The target is hemerythrin from Pseudomonadota.

Target sequence: MAGLEWSDALSVGVEEIDEDHKKLVGMLNELDVAVAAGHGTEVVGDILESLFSYTAWHFRHEERLMQTYGDPKFLDHKAEHEHLIASAEQFQQQYTDGSLDVAEDLLPFLKQWLTTHILGTDKTTGTFLVREME

Starting minibinder sequence: MKNYIYYYEVDKDGKTYKPLDLEIDADKPDVKVTAFKLKDAKDEDGNELEVGVDLLENDDGLYVEIEVMMLKKPLSDKELEKIMKRVLKKL

The two are predicted to dock like this:
């Protein structure tokens, strides 16, 4: 599995959102490295919990920016965030139960979801916010 | 590590505040939200803190939500006082 790498193609035009996305990419790579290095269940689990916590904060950050500037797509964008959180909670439970393959199942899902969300929904939000924040 | 959220009600003078046990539903249309990150925030040990601030206003008053990322333990009252002083200066 190739690691997700930040590039300017992922920018949504809003610096503080891009900063969040860069950190998420870094945390995904940290998880990938820990799994590849054969770290134990507790270490990998701690990284996963931290990634989930940061993701939830980042989603609230985006949502509040949308509310601050009156983005009409706020509820639809929030619903997309809620779907990922529910999926991540399910994966985290499976990890705790010992039934989740982080390398083969979780990492590819998160990398694909994050990339798709950033390039689609987040870019749309970023275009709106850039206009309103100027 | 986990995120910690702190809620405050701010008095009409914009200078005094008290902890709030209730969450304000920021999704409601009658709530005016102003959100920002607090730059260069550090804990008492000098570790960098990621601090999100929401100013929430409805017909009943002005509220502040502080969310602090990726902490091993909650912030002390002293650390929270420093953050709130900076937040209130932006009002």
């Amino acid at each position: 599995m190739a690691g997700l790498e930040w590039s300017d193609a992922l920018s949504v035009g809003v610096e503080e959102i891009d900063e969040d996305h860069k950190k998420l990419v870094g945390m995904l790579n940290e998880l990938d490295v820990a799994v590849a290095a054969g770290h134990g269940t507790e270490v990998v689990g701690d990284i996963l919990e931290s990634l989930f916590s940061y993701t939830a904060w980042h989603f609230r950050h985006e949502e509040r920016l949308m509310q601050t500037y009156g983005d009409p797509k706020f509820l639809d964008h929030k619903a997309e965030h809620e779907h990922l959180i529910a999926s991540a909670e399910q994966f985290q439970q499976q990890y705790t139960d010992g039934s989740l393959d982080v390398a083969e199942d979780l990492l590819p899902f998160l990398k694909q979801w994050l990339t798709t969300h950033i390039l689609g929904t987040d870019k749309t939000t970023g275009t709106f916010l850039v206009r309103e924040m100027e | 590590m986990k995120n910690y959220i702190y809620y405050y009600e701010v008095d009409k003078d914009g200078k005094t505040y008290k902890p709030l046990d209730l969450e304000i539903d920021a999704d409601k249309p009658d709530v005016k939200v102003t959100a920002f990150k607090l730059k260069d925030a550090k804990d008492e040990d000098g570790n960098e803190l990621e601090v999100g601030v929401d100013l929430l206003e409805n017909d009943d008053g002005l509220y502040v939500e502080i969310e602090v990322m990726m902490l091993k333990k909650p912030l002390s009252d002293k650390e929270l006082e420093k953050i709130m002083k900076r937040v209130l200066k932006k009002l």

Nothing here has been measured: all structures and all effects on binding are computed predictions.

The first mutant changes E to Q at position 67, on strand 5 of the binder. The glutamate rests against target W57 and forms salt bridges with target R60 and R64. Here the mutation keeps predicted binding about steady, and the starting design remains the running best. Q67 still meets W57 and hydrogen-bonds to R60, which suggests that a neutral polar group can stand in for the charge.

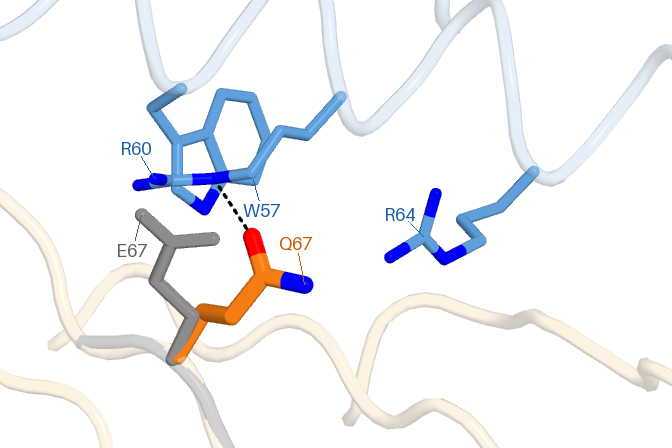
E to Q at binder position 67, with the old side chain in gray, the new one in orange, and target W57, R60 and R64 in blue. Throughout, dashed lines are the polar contacts of just the one model drawn; the text goes by what most predictions agree on, which may be fewer bonds.

The next mutation is M to P at position 69, in a binder loop where methionine lies against target Y54 and W57. If it is applied, binding is predicted to go up sharply, so this mutant becomes the running best. P69 touches the same aromatic residues, and the contacts alone do not explain the gain. Proline restricts the backbone and may hold the loop in a shape that suits those rings.

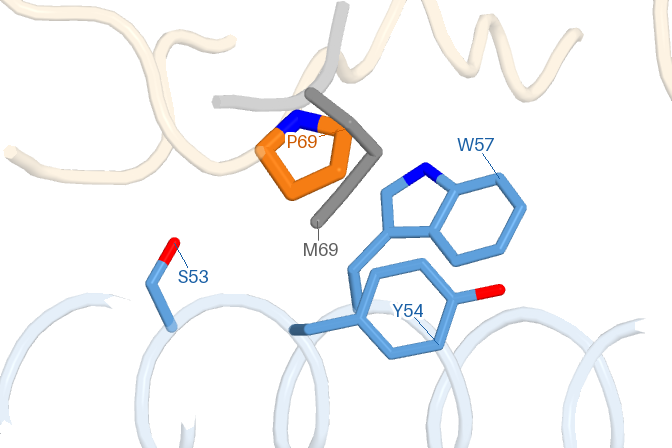
M to P at binder position 69, beside target S53, Y54 and W57.

D to L at position 27 replaces a loop aspartate that forms salt bridges with target R64 and K78. With this mutation, modelled binding suffers, and the aspartate stays. L27 leans on K78 but cannot pair with its charge. Binder E65 and E67 gain salt bridges to R64, while E67 loses its bridge to target R60. The rearrangement apparently fails to make up for the missing carboxylate.

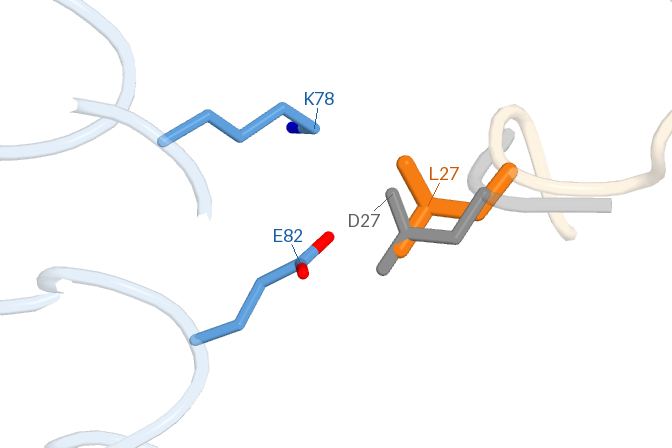
D to L at binder position 27, near target K78 and E82, with the old binder laid onto the new pose.

Another change is made to the same salt-bridging aspartate: D to P at position 27. The predicted outcome for binding is a steep decline, and the running best is unchanged. The mutant cannot be placed reliably on the target, so its contacts are unknown. Proline removes the charge, as leucine does, and may also distort this loop.

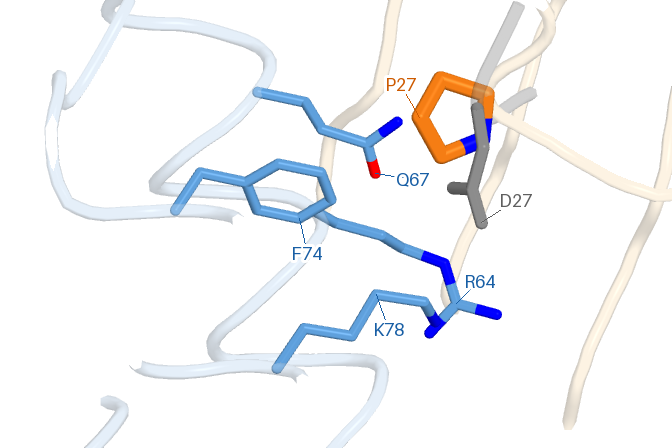
D to P at binder position 27, with target R64, Q67, F74 and K78.

E to D at position 50 shortens a loop side chain that pairs with target K23 and touches target Y54, but also sits near the like charge of target D20. The computed consequence for complex formation is a large gain, and D50 joins P69 in the running best. The aspartate keeps the K23 and Y54 contacts, adds target W57 and no longer crowds D20, probably easing repulsion. Elsewhere, binder M1, K37 and K39 gain polar links to target E49, E16 and E19, respectively.

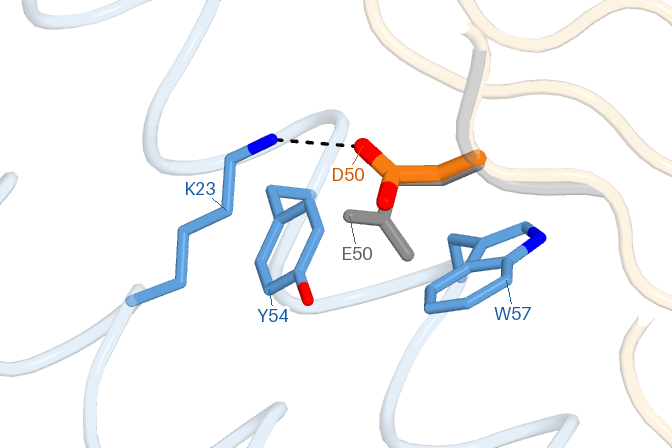
E to D at binder position 50, beside target K23, Y54 and W57.

V to T at position 33 alters strand 3, where valine nestles against target R64 and Q67 and its backbone hydrogen-bonds to target T68. As a variant of the running best, this mutant is predicted to be a weaker binder, and it is set aside. T33 retains the R64 and T68 contacts but loses Q67. Because the side chains are similar in shape, the likely cost is trading a methyl group for a hydroxyl at a packing site.

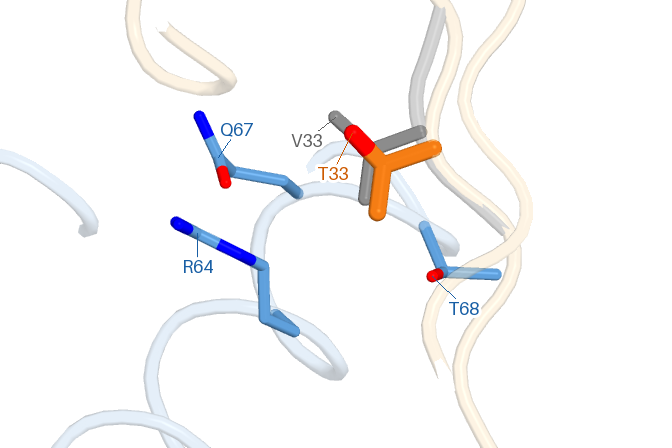
V to T at binder position 33, beside target R64, Q67 and T68.

M to H at position 70 replaces a loop residue that lies across target M27, S50 and Y54 and hydrogen-bonds through its backbone to target S53. Here the mutation greatly lowers predicted binding, so methionine is retained. H70 keeps M27 and S50 but gives up Y54 and S53, and the links recently gained by binder M1, K37 and K39 disappear. A rigid, polar ring may fit poorly where a flexible chain is accommodated.

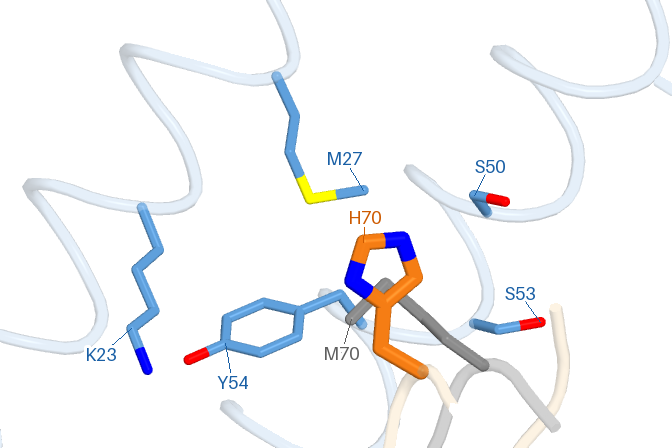
M to H at binder position 70, with target K23, M27, S50, S53 and Y54.

N to T at position 3 changes a loop asparagine that sits against target S53 and hydrogen-bonds to both its side chain and its backbone. If this mutation is applied, binding is expected to go far down, and it is not kept. T3 still hydrogen-bonds to S53, but the asparagine's bond to the target backbone and its close packing are gone. Threonine may simply lack the reach.

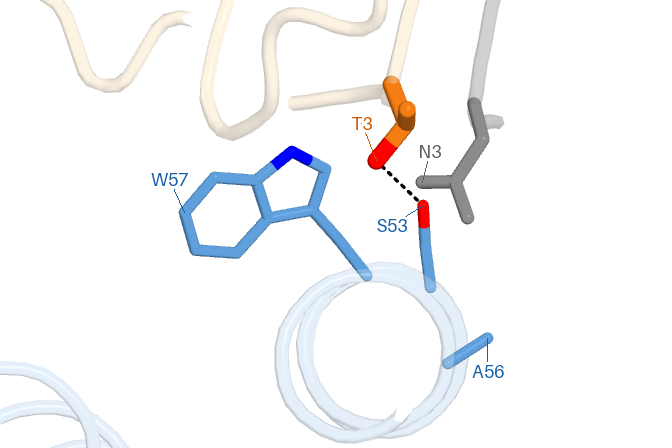
N to T at binder position 3, near target S53, A56 and W57.

N to S at position 3 puts a smaller, unbranched residue in place of the same partner of target S53. Predicted binding again suffers heavily, and asparagine stays. S3 makes the same contacts as threonine, and in both mutants binder M1 and K37 lose their hydrogen bonds to target E49 and E16. This points to the missing amide, more than to threonine's branching, as the cause.

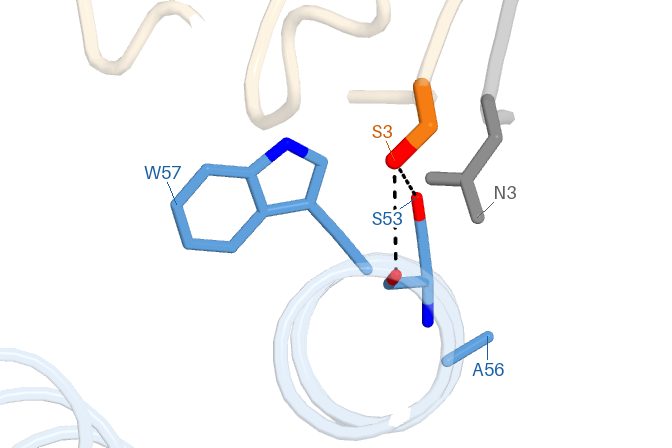
N to S at binder position 3, near target S53, A56 and W57.

A change is made to strand 4: D to L at position 54, where aspartate lies against target R64 and forms a salt bridge with it. The modelled outcome for binding is a large decline, and the mutation is dropped. No dependable arrangement of the complex emerges. One possibility is that a bulky hydrophobic group is hard to accommodate beside the arginine's charged tip.

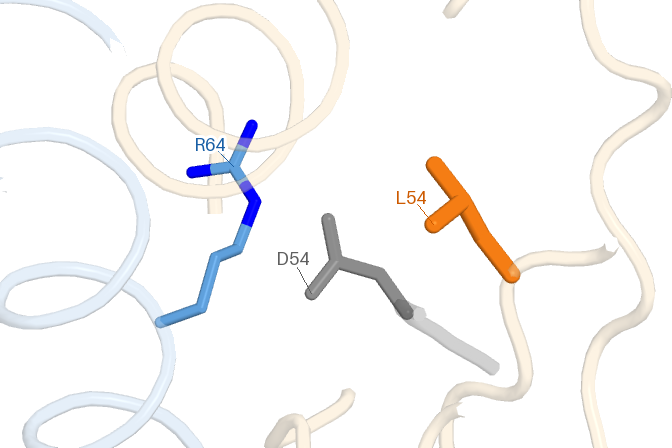
D to L at binder position 54, beside target R64, with the mutant laid onto the earlier design's pose.

E to D at position 67 shortens a glutamate that now contacts target W57 and R60, with a backbone hydrogen bond to the former and a salt bridge to the latter. The predicted consequence for complex formation is little difference, so E67 stays. D67 preserves these interactions except for the packing against R60. Together with the glutamine mutant, this suggests that various polar side chains serve if they can reach W57 and R60.

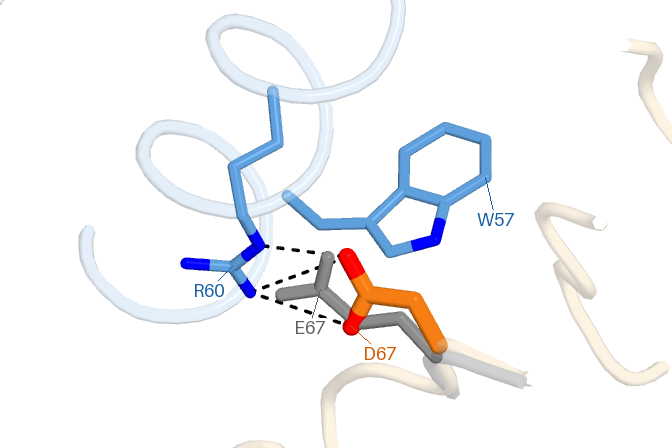
E to D at binder position 67, beside target W57 and R60.

K to M at position 37 removes a charge from strand 3. The lysine runs along target E16, W57 and H61, hydrogen-bonds to the E16 backbone and forms salt bridges with target E19 and D20. This mutant is modelled as a weaker binder than the running best and is not carried forward. M37 touches target W57, H61 and R64, and the binder shifts, bringing its D27 near the like charge of target E82. A long side chain without a charged anchor may favor this less suitable position.

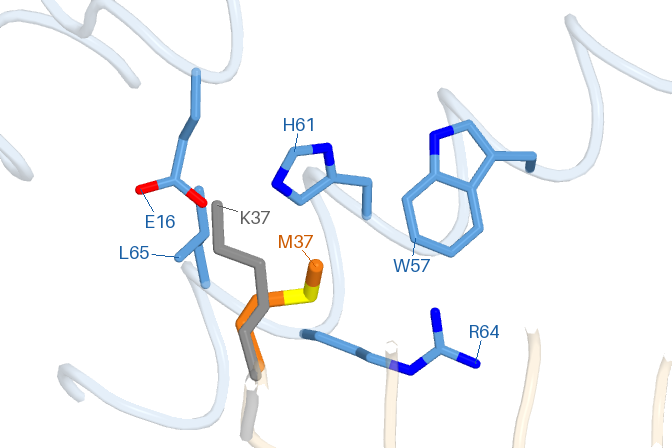
K to M at binder position 37, with target E16, W57, H61, R64 and L65, and the old binder laid onto the new pose.

K to Y at position 37 puts a ring in place of the same lysine, between the target's acidic and aromatic residues. Here the mutation lowers computed binding severely, and lysine is kept. Y37 contacts only target H61. The binder again moves, and its N3 and A26 lose hydrogen bonds to target S53 and Q67. The ring's bulk probably disturbs the fit well beyond its own site.

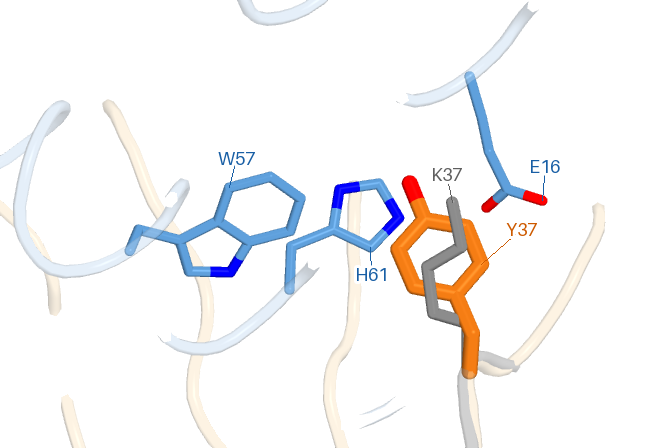
K to Y at binder position 37, with target E16, W57 and H61, and the old binder laid onto the new pose.

M to G at position 70 removes the side chain that covers target M27, S50 and Y54. If it is applied, binding is predicted to stay roughly flat, and the running best keeps M70. G70 only grazes target S53, while binder M1 gains a contact with S50 and some polar links elsewhere are lost. The methionine's packing thus appears dispensable, and the histidine penalty more likely reflects a misfit of the ring.

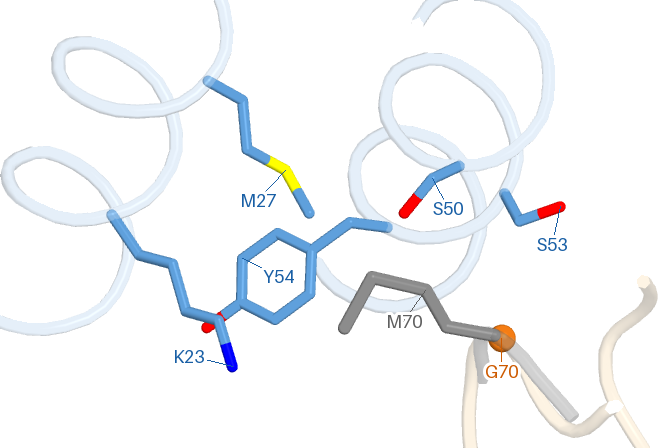
M to G at binder position 70, with target K23, M27, S50, S53 and Y54.

D to S at position 54 swaps the aspartate paired with target R64 for a small, neutral polar residue. Predicted binding improves, and S54 enters the running best. The serine hardly reaches R64, binder V33 loses contact with that arginine, and binder E65 loses a salt bridge to target R60. These losses do not explain the gain. Given the leucine result, a small polar residue may simply leave R64 more room.

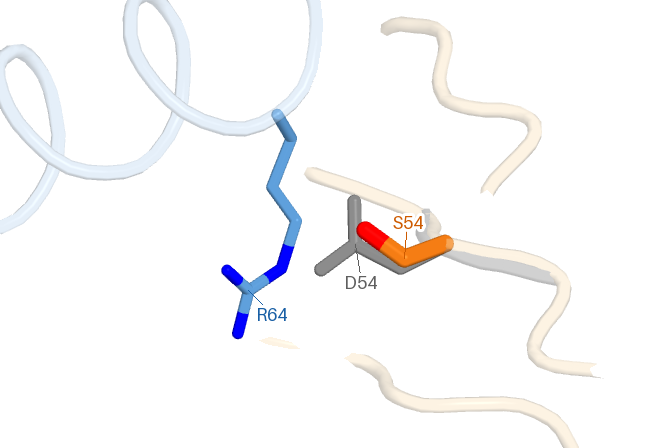
D to S at binder position 54, beside target R64.

A change is made to this new running best: N to L at position 3, removing the amide that hydrogen-bonds to target S53. The expected outcome for binding is a sharp decline, so N3 remains. L3 finds no lasting contact, and the binder shifts until its V10 lies against target A56, W57 and R60. Leucine is close to asparagine in size, which supports the inference that the amide's hydrogen bonds help position the binder.

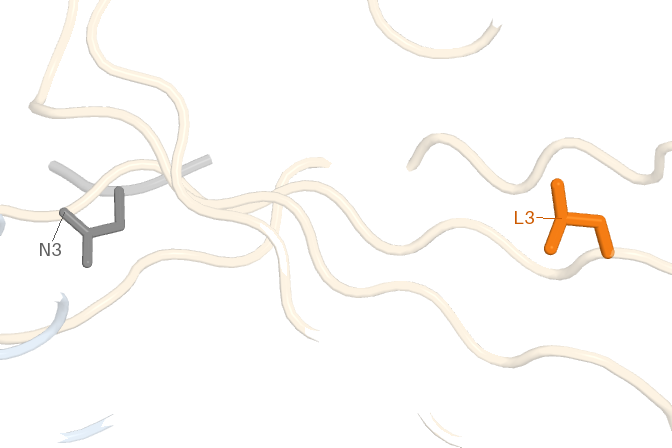
N to L at binder position 3, with the old binder laid onto the new pose and no target residue close enough to draw.

K to V at position 37 puts a short, branched residue in place of the lysine that reaches target E16, E19, D20, W57 and H61. This mutant is predicted to bind about as well as the running best, which stays as it is. V37 keeps only the W57 and H61 contacts, so the charge seems not to be essential, at least with binder S54 present. Valine is compact and suits a strand, whereas the larger methionine and tyrosine may push the binder out of place.

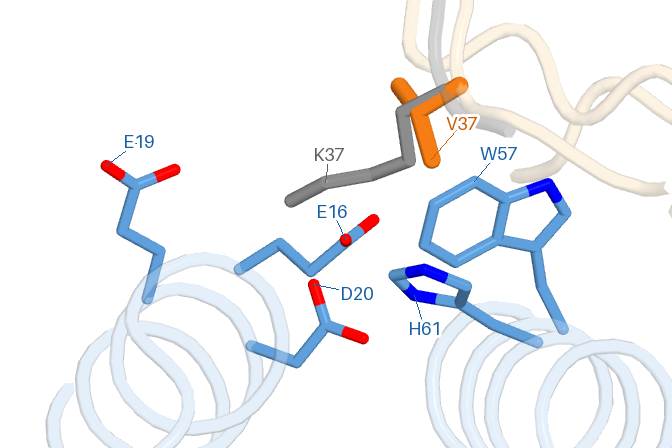
K to V at binder position 37, with target E16, E19, D20, W57 and H61.

The best design overall carries M to P at position 69, E to D at position 50 and D to S at position 54. It is predicted to bind far better than the starting design, and its interface is modelled with confidence.

Its sequence: MKNYIYYYEVDKDGKTYKPLDLEIDADKPDVKVTAFKLKDAKDEDGNELDVGVSLLENDDGLYVEIEVPMLKKPLSDKELEKIMKRVLKKL

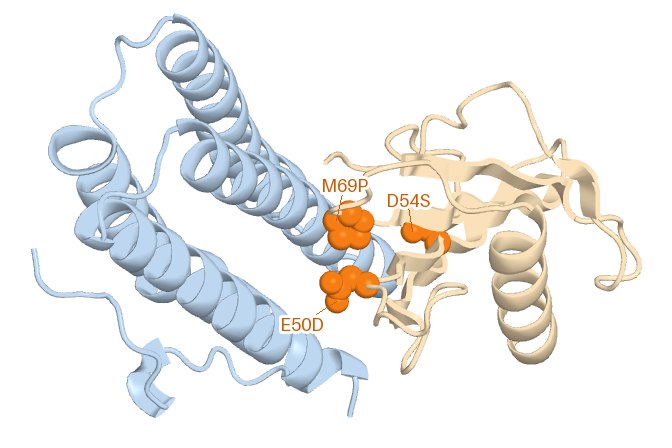
The whole complex, with the target in pale blue, the binder in pale orange and the mutated side chains at positions 50, 54 and 69 as orange spheres.

Against this helical target, the predictions favor a binder with proline at position 69, resting on target Y54 and W57, and a short acid at position 50 that pairs with target K23 while staying clear of target D20. They also favor asparagine at position 3 to hydrogen-bond with target S53, aspartate at position 27 for target R64 and K78, and a small polar serine at position 54. On strand 3, valine is preferred at position 33 beside target Q67, and the backbones of binder V33 and A35 hydrogen-bond to target T68.

Other binder positions allow some choice. Position 67 accepts glutamate, aspartate or glutamine next to target W57 and R60, position 37 accepts lysine or valine against target W57 and H61, and position 70 accepts methionine or glycine. The predictions disfavor threonine, serine or leucine at position 3, leucine or proline at 27, threonine at 33, methionine or tyrosine at 37, leucine at 54 and histidine at 70.